# Substitutions in a nanobody against a Vibrio EAL domain-containing protein

Target sequence: MLETIEVNLTSEEISDHAKFFLQPIINPHTMKTVAFEFLTRFDYKNVNIEDFFSVVSDDVAKRLLRRQVDEINRVSCMNSYIFSLNVNARILADGPFINELVGSLNTRVAFELTTEPASDSEKKRVLKSIKLLKELGHYIWLDDYLSESITDALLNLVNWDLVKIDKSVLYQHLEQPDEMFDVVCNASDFGRRYVIIEGVETGYQHDKLTGYKCLHQGFYYGGLINCATLISLGRNI

Starting nanobody: QVQLVESGGGLVQAGGSLRLSCAASGSILSINTVGWYRQAPGKQRELVAAILPLGITGYADSVKGRFTLSRDNAKNTVYLQMNSLKPEDTAVYYCNVDGVTDYWGQGTQVTVSS

Here is the predicted structure of the unmutated complex.
């Protein structure tokens, strides 16, 4: 019954409740921000963002991506930071759409790929899109490394520019330094030696993790930055 | 549930100063943007100043150089120091914690007489 009610909402109605945020990605040795993850949230209770994007039509996802890029363009100062943006393989495989989307960007973006291509044909189109965005100075990042959703096919899809280690790894291995070292080293082999650890929420976690060569993300480094508020103040990030 | 309580409003002569406080129930200082808005009679509510995560601060052009935000983490309180007040600063001032769900205080009246 609740699923039926939520499914009956229009994609446009749901997208009208979208809010956009930046989450800082920090070098823990300098405490300086090196990049931001661009996040979409809905002002609805019980909306799981991953579930929403798993069932939303391509047309709604593409319209939302155009809005997300417009927002990035409004908050960015030309090439001051890398902004990461989540995308699935099906959308990334739409060459004409990706060409339009990337052509509108005024700053560097790292596309975070969360799903593997569904077919060899889709894989070829995804790889072509990745080549295009890299030629234009953008990046491709692997999300959710060592989450249950990661597959060998996704790990070996491309030479990733960076790997994001899923927060569950921090919860499992914070007190296991040999295992944590191995995870970071293995991740760095996929990501040209660039790794982010997600889910850092405490000073204890920060201190324990600073000994590894990785960037950090999590609420220990501050809450989400509301893009609308930043724009209202006439500020760029 | 988060509750915000503003204080420090009142009547002041032009050129004077007031310090507004916004105290929060619960531990919210590290989560979201904290903003001060104001609403004069017959006007729309406008953003006056905000402190964002990473220590980013911003001010509306009409108050730059006169108003200063600060935060006291030990007291879970944000302050708006208002100096060189003008009659056009007369409004109800609201504290806001801006997240996926917005939280607003009840407002505190500031009246600046000439």
């Amino acid at each position: 019954m609740l699923e039926t009610i939520e499914v009956n909402l229009t994609s446009e109605e749901i997208s009208d409740h979208a809010k956009f945020f930046l989450q800082p990605i920090i070098n823990p040795h300098t405490m300086k921000t090196v990049a931001f993850e661009f996040l979409t949230r809905f002002d609805y209770k019980n909306v799981n963002i991953e579930d929403f994007f798993s069932v939303v039509s391509d047309d709604v996802a593409k319209r939302l991506l155009r809005r997300q890029v417009d927002e990035i363009n409004r908050v960015s100062c030309m090439n001051s930071y890398i902004f990461s943006l989540n995308v699935n393989a099906r959308i990334l495989a739409d060459g004409p759409f990706i060409n339009e989307l990337v052509g509108s960007l005024n700053t560097r973006v790292a596309f975070e790929l969360t799903t593997e291509p569904a077919s060899d044909s889709e894989k070829k189109r995804v790889l072509k899109s990745i080549k295009l965005l890299k030629e234009l100075g953008h990046y491709i990042w692997l999300d959710d490394y060592l989450s249950e959703s990661i597959t060998d096919a996704l790990l070996n899809l491309v030479n990733w520019d960076l790997v994001k280690i899923d927060k569950s790894v921090l919860y499992q291995h914070l007190e296991q330094p040999d295992e944590m070292f191995d995870v970071v080293c293995n991740a760095s082999d996929f990501g040209r030696r660039y790794v982010i650890i997600e889910g850092v929420e405490t000073g204890y976690q920060h201190d324990k993790l600073t000994g590894y060569k990785c960037l950090h993300q999590g609420f220990y480094y501050g809450g989400l930055i509301n893009c609308a508020t930043l724009i209202s103040l006439g500020r760029n990030i | 549930q988060v509750q915000l309580v503003e204080s420090g409003g009142g009547l002041v002569q032009a050129g004077g100063s007031l310090r507004l406080s916004c105290a929060a129930s619960g531990s919210i200082l590290s989560i979201n943007t904290v903003g001060w808005y104001r609403q004069a009679p017959g006007k729309q509510r406008e953003l006056v100043a905000a402190i964002l995560p990473l220590g980013i601060t911003g001010y509306a052009d009409s108050v730059k150089g006169r108003f200063t935000l600060s935060r006291d983490n030990a007291k879970n309180t944000v302050y708006l120091q208002m100096n060189s007040l003008k009659p056009e600063d007369t409004a109800v001032y609201y504290c806001n914690v801006d997240g996926v769900t917005d939280y607003w205080g009840q407002g505190t009246q500031v009246t600046v007489s000439s």

The site on this Vibrio protein centres on target residues 221–237, where Ile225, Leu230 and Leu233 form a hydrophobic patch beside polar Asn226 and Thr229. Nearby target strands contribute Lys19, Phe21, Pro24 and Arg41. The nanobody starts with CDR2 on the patch, CDR1 making backbone hydrogen bonds to the adjoining loop, and CDR3 reaching both the polar pair and the strands.

Every structure and outcome here is a computational prediction, and none comes from an experiment. Numbering is sequential along each chain and follows no antibody scheme.

## CDR2 and the hydrophobic patch

The first variant combines binder substitutions Ala50→Leu and Gly58→Ser, and it scores about level with the starting design, our initial baseline. Leu50 packs against target Thr229 and Leu233, which alanine only grazes, while position 58 stays peripheral. However, the pose shifts, and CDR3 loses a hydrogen bond and a salt bridge to target Lys19. The gains and losses may cancel, and neither substitution is kept.

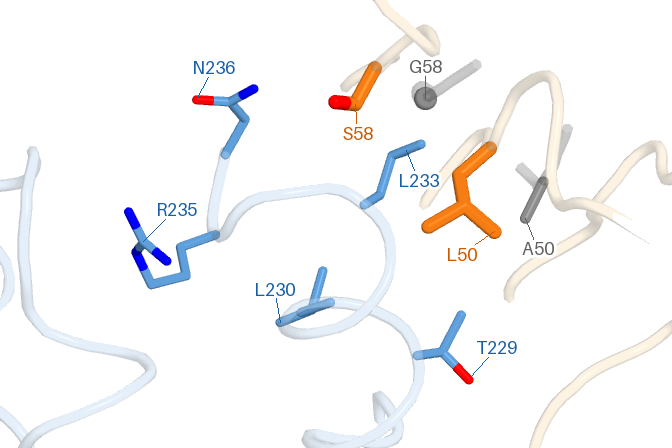
Ala50→Leu and Gly58→Ser near target Thr229, Leu233 and Arg235, with old side chains in gray, new ones in orange and target residues in blue. Here and below, any dashes link polar atoms that lie close in one sampled model; the text follows the consensus of the predictions, so the two can differ.

Thr57→Asp leaves predicted affinity essentially unchanged. Either residue hydrogen-bonds to target Arg235 through its backbone, and the new carboxylate forms no salt bridge. Binder Ile56 picks up a contact with target Ile237, but the baseline stays as it is.

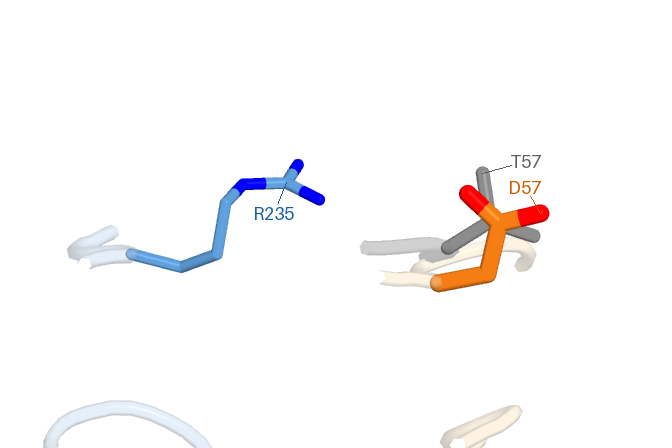
Thr57→Asp beside target Arg235.

Leu52→Val with Pro53→Tyr scores below the baseline. Originally Leu52 rests on target Leu230, and Pro53 fits against target Gly223 and Ile225. The variant has no reliable pose, so its contacts are unknown. Valine's shorter reach or tyrosine's bulk could each be responsible, and both are dropped.

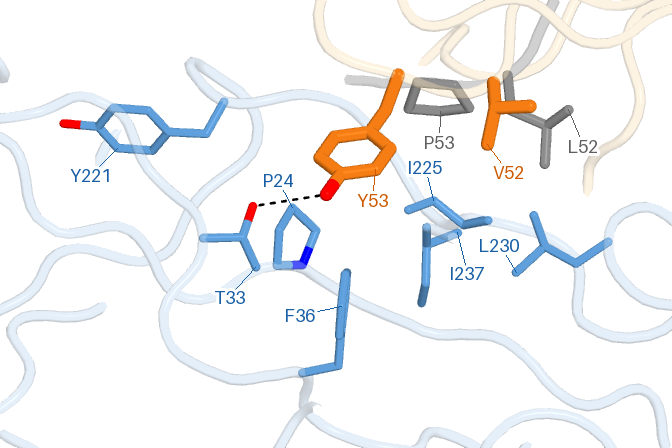
Leu52→Val and Pro53→Tyr, with target residues including Tyr221, Ile225 and Leu230.

With Ala50→Arg and Pro53→Ile, predicted affinity is far lower. The nanobody can no longer be placed with confidence. Ala50 lies near target Thr229 and Leu233, where a long, charged side chain may be hard to accommodate, and losing proline removes a restraint on CDR2. The two effects cannot be separated here.

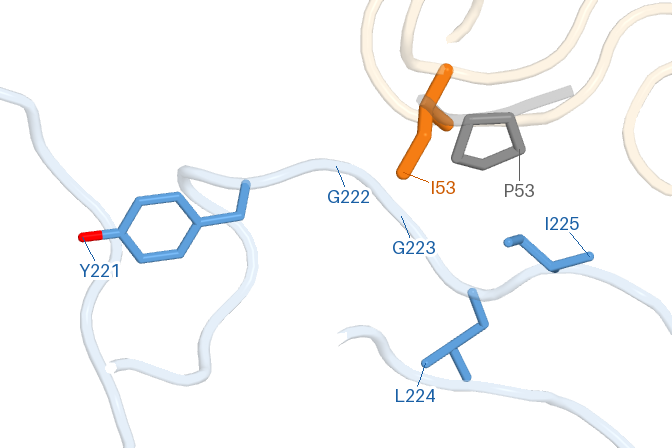
Pro53→Ile laid onto the baseline pose, beside target residues Tyr221 through Ile225.

Leu52→Thr alone is predicted to destabilize the complex severely. Leucine's contact with target Leu230 gives way to an uncertain pose. Threonine is shorter and carries a hydroxyl, so the likely lesson is that this patch needs a sizeable nonpolar partner. The starting design remains the baseline.

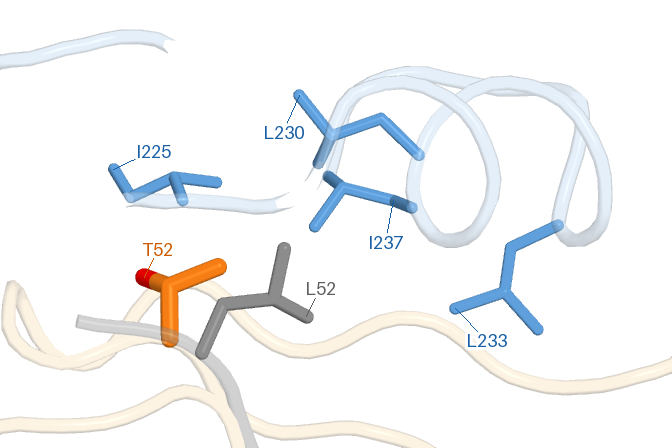
Leu52→Thr with target Ile225, Leu230, Leu233 and Ile237.

## The target strands and the edges of the site

Ser30→Gly together with Leu54→Arg scores above the baseline, and both are carried forward. Leu54 lies against target Pro24, Phe36 and Ile225, whereas Arg54 packs along target Ile26 and Tyr221 and hydrogen-bonds to the backbone of target Met31. Arginine plausibly suits this spot because its aliphatic stem can pack while its tip donates hydrogen bonds.

Meanwhile, Gly30 gives up serine's backbone hydrogen bond with target Gly223, and binder Leu52 leaves target Leu230, now resting on Ile225. The contacts make Arg54 the more tempting explanation, but this pair does not isolate it.

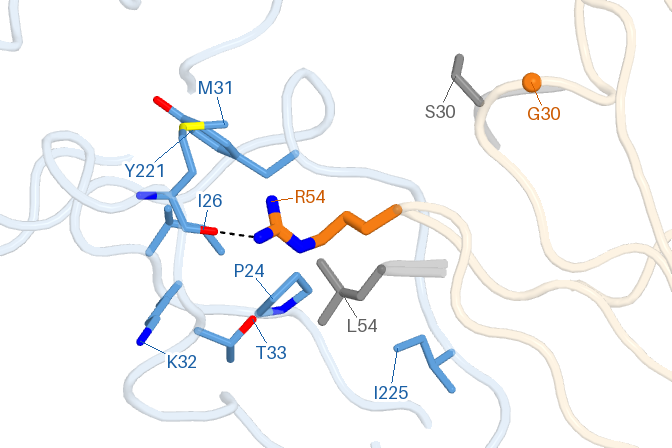
Leu54→Arg and Ser30→Gly, with target residues including Ile26, Met31 and Tyr221.

Gly58→Glu plus Val100→Ala is expected to hurt badly. In the baseline, Gly58 only skims target Leu233 and Arg235, while Val100 in CDR3 packs against target Phe21 and Arg41 and makes a backbone hydrogen bond to target Lys19. No dependable pose emerges for the variant. Crowding at 58, lost packing at 100, or both could be the cause.

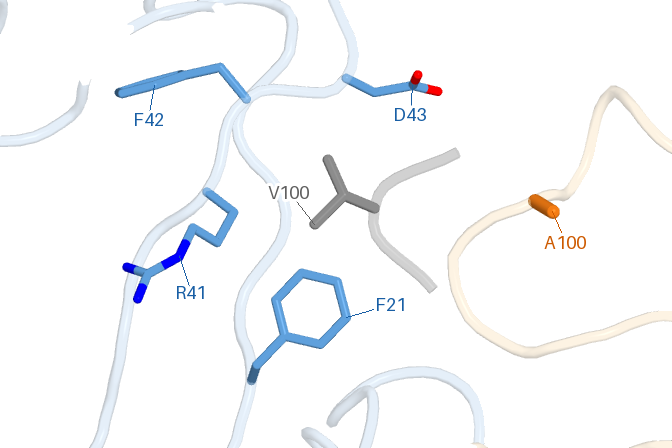
Val100→Ala laid onto the baseline pose, near target Phe21, Arg41, Phe42 and Asp43.

Binder Thr33→Ala with Tyr59→Arg scores far below the baseline and leaves the pose unresolved. Thr33 makes only glancing contact with target Leu224, Ile225 and Thr229, as Tyr59 does with target Leu233. These contacts do not explain so large a drop, though either residue might support the nanobody's own loop structure.

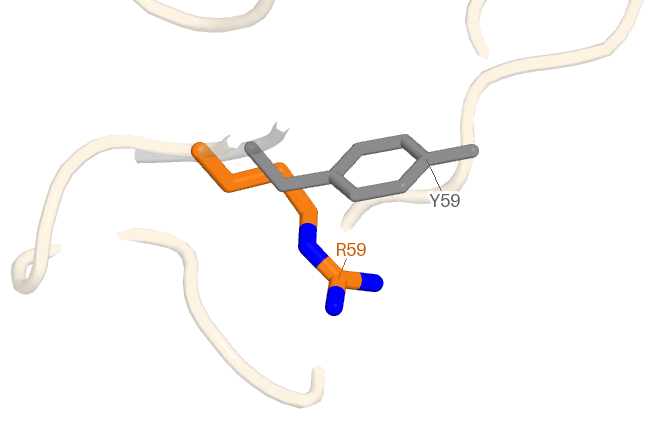
Tyr59→Arg, with no target residue close enough to be drawn.

Predicted affinity is lower for Arg54→Gly with Thr101→Asp. Glycine loses arginine's packing and its hydrogen bond to target Met31, and merely brushes target Thr33 and Tyr221. Thr101 lightly touches target Asp43, whereas Asp101 holds no steady contact, perhaps because like charges repel. CDR3 also loses both links to target Lys19. Some packing returns on target Leu230 and Ser232, apparently too little to compensate, so Arg54 and Thr101 stay.

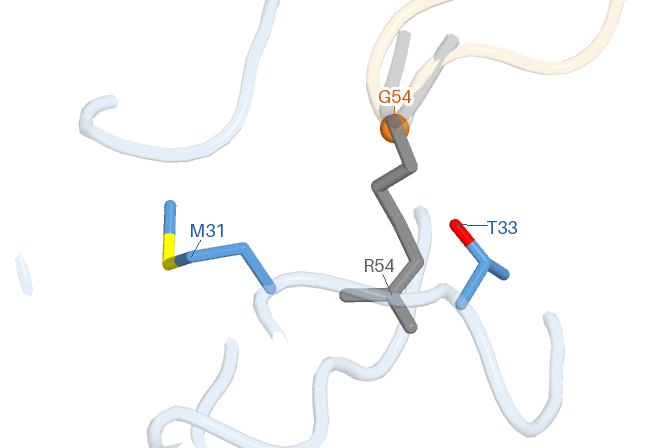
Arg54→Gly near target Met31 and Thr33, with the old binder laid onto the new pose.

## CDR3 and the centre of the patch

On its own, Val100→Ala lowers predicted affinity sharply. No trustworthy pose remains, and alanine is probably too small to replace valine's packing on target Phe21 and Arg41. This substitution would be enough to account for the earlier result with Gly58→Glu, which leaves the effect of that glutamate unknown.

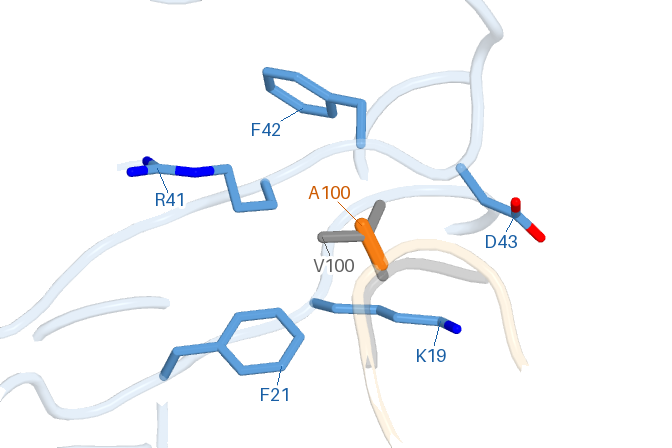
Val100→Ala with target residues including Lys19, Phe21 and Arg41.

The pair Leu52→Phe and Asp98→Asn is predicted to be strongly destabilizing. In the baseline, Leu52 contacts target Ile225, and Asp98 hydrogen-bonds to target Asn226 and Thr229. The variant cannot be positioned reliably. Asparagine removes the charge and swaps an acceptor oxygen for a donor group, which could upset those bonds, but this variant alone cannot distinguish that from an effect of the larger ring.

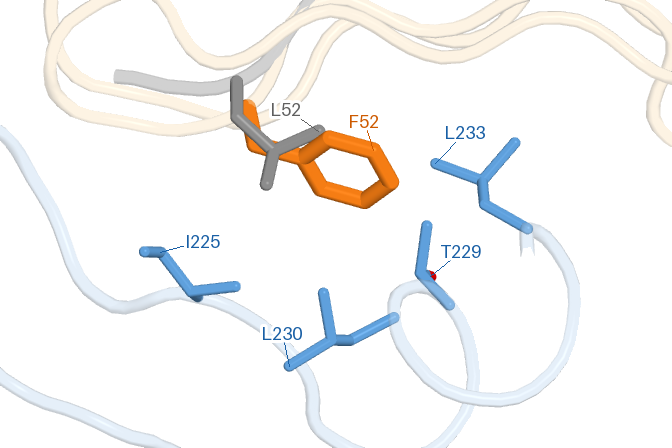
Leu52→Phe laid onto the baseline pose, among target Ile225, Thr229, Leu230 and Leu233.

Leu52→Ile with Asp98→Glu scores about the same as the baseline and is not adopted. Isoleucine sits on target Ile225 just as leucine does. Glutamate keeps the hydrogen bond to target Thr229 and packs there, although it loses target Asn226. Preserving hydrophobic bulk at 52 and an acid at 98 seems to make the change in shape tolerable.

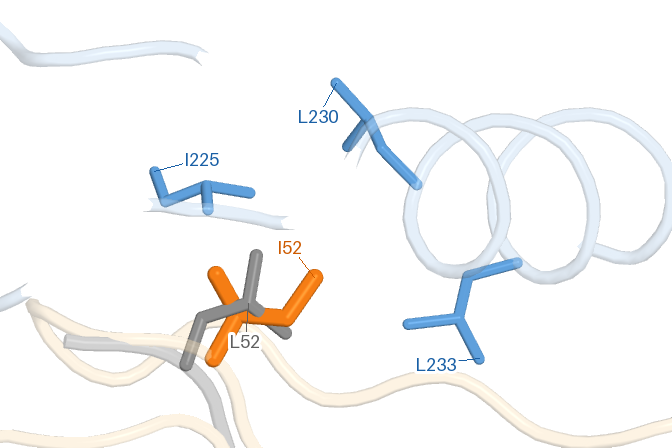
Leu52→Ile beside target Ile225, Leu230 and Leu233.

With Leu52→Phe and Val100→Pro, predicted affinity is higher, and this variant becomes the baseline. Where leucine reaches only target Ile225, Phe52 spans Ile225, Thr229, Leu230 and Leu233. Pro100 loses the backbone hydrogen bond to target Lys19, but keeps Phe21 and Arg41 and adds Leu224. Binder residues 50, 53 and 54 each shed a packing contact.

Broader nonpolar coverage plausibly outweighs these losses, although neither substitution can take sole credit. Since Phe52 is accommodated here, Asn98 becomes the likelier problem in the earlier pairing.

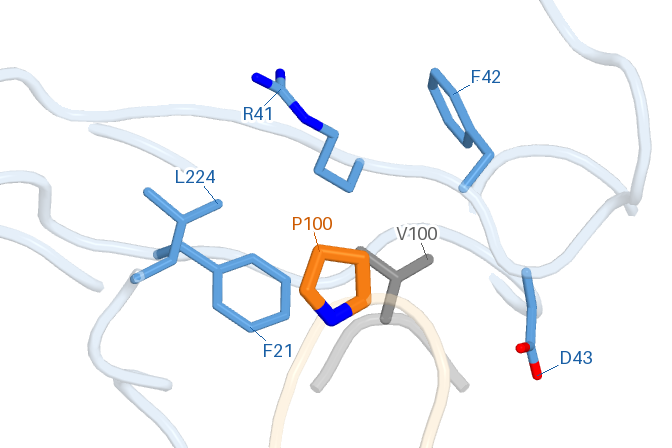
Val100→Pro with target residues including Phe21, Arg41 and Leu224.

## The far end of CDR2, and CDR1

Thr57→Asp, made on this new baseline, is expected to help and is kept. In this background Thr57 hardly reaches target Arg235, and Asp57 restores the backbone hydrogen bond. That may be why the same substitution is neutral in the starting design, where threonine already makes the bond. Attraction to the arginine's positive charge could contribute, but no salt bridge is modelled.

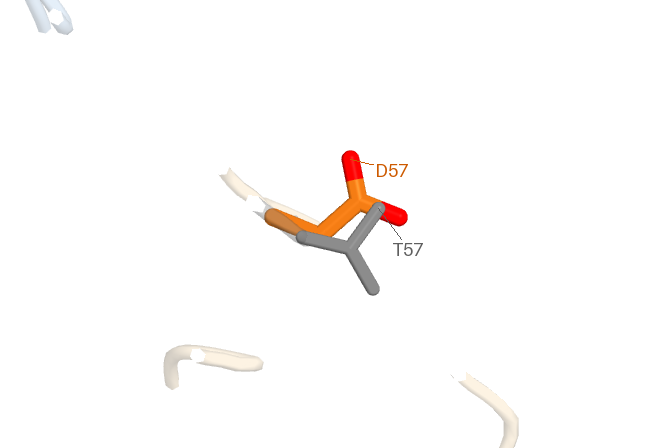
Thr57→Asp, with no target residue near enough to appear in the view.

Gly58→Leu with Tyr59→Phe scores far below the baseline. Both original residues only graze target Leu233, and the variant has no credible pose, so the contacts offer little explanation. Leucine may crowd or distort the end of CDR2, or the tyrosine hydroxyl may matter within the nanobody. Neither substitution is retained.

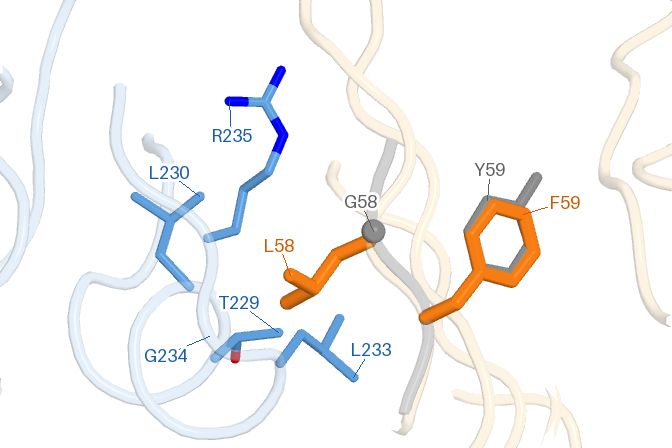
Gly58→Leu and Tyr59→Phe laid onto the baseline pose, near target residues including Leu233, Gly234 and Arg235.

In CDR1, Ile31→Phe is expected to hurt. Both residues make the same backbone-to-backbone hydrogen bond with target Gly223, so the ring adds no new contact. Elsewhere, binder Arg54 loses its packing on target Ile26 and a hydrogen bond to target Thr33, which suggests an indirect cost to CDR2. Ile31 stays.

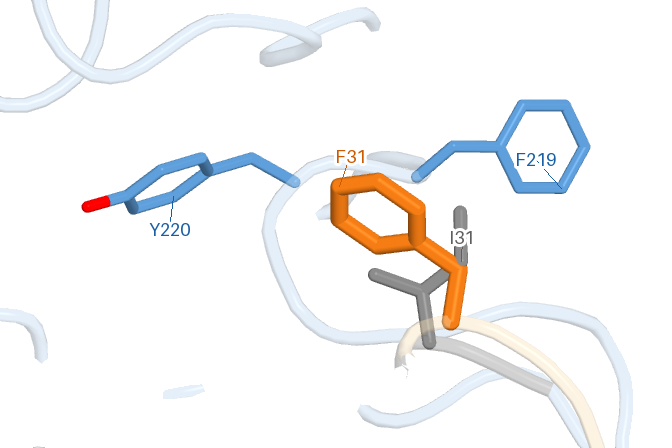
Ile31→Phe near target Phe219 and Tyr220.

## The whole interface

The best design overall carries Ser30→Gly, Leu52→Phe, Leu54→Arg, Thr57→Asp and Val100→Pro. It scores far above the starting nanobody, and its interface is predicted with confidence.

Final sequence: QVQLVESGGGLVQAGGSLRLSCAASGSILGINTVGWYRQAPGKQRELVAAIFPRGIDGYADSVKGRFTLSRDNAKNTVYLQMNSLKPEDTAVYYCNVDGPTDYWGQGTQVTVSS

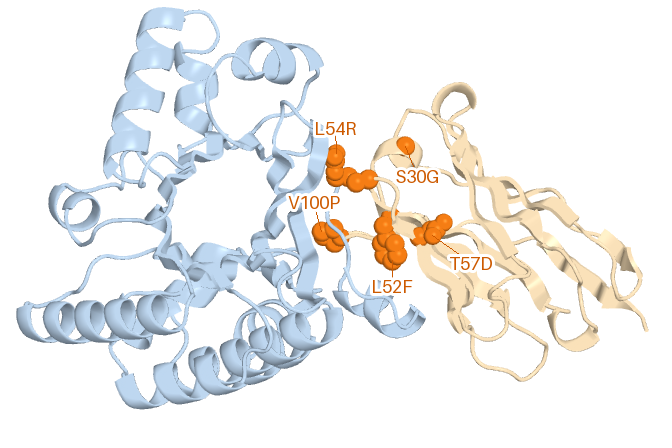
The final complex, with the target in pale blue, the binder in pale orange and side chains that differ from the start as orange spheres.

The predictions favor a large hydrophobic side chain at binder position 52, with phenylalanine covering target Ile225, Thr229, Leu230 and Leu233, flanked by binder Leu47 and Pro53. At position 100 they favor a compact nonpolar residue, proline or valine, against target Phe21.

Around that packing, the preferred binder has an acid at 98 to hydrogen-bond with target Thr229, and arginine at 54 to reach target Ile26, Met31 and Thr33. Binder Ile31 and Asp57 add backbone hydrogen bonds to target Gly223 and Arg235 respectively, though the benefit of Asp57 depends on the background.

The clearest things to avoid are a small polar residue at 52, alanine at 100 and phenylalanine at 31. The predictions also argue for caution in neutralizing Asp98 or replacing binder Thr33, Pro53 or Tyr59, and in putting a bulky residue at 58, although that evidence comes only from paired substitutions.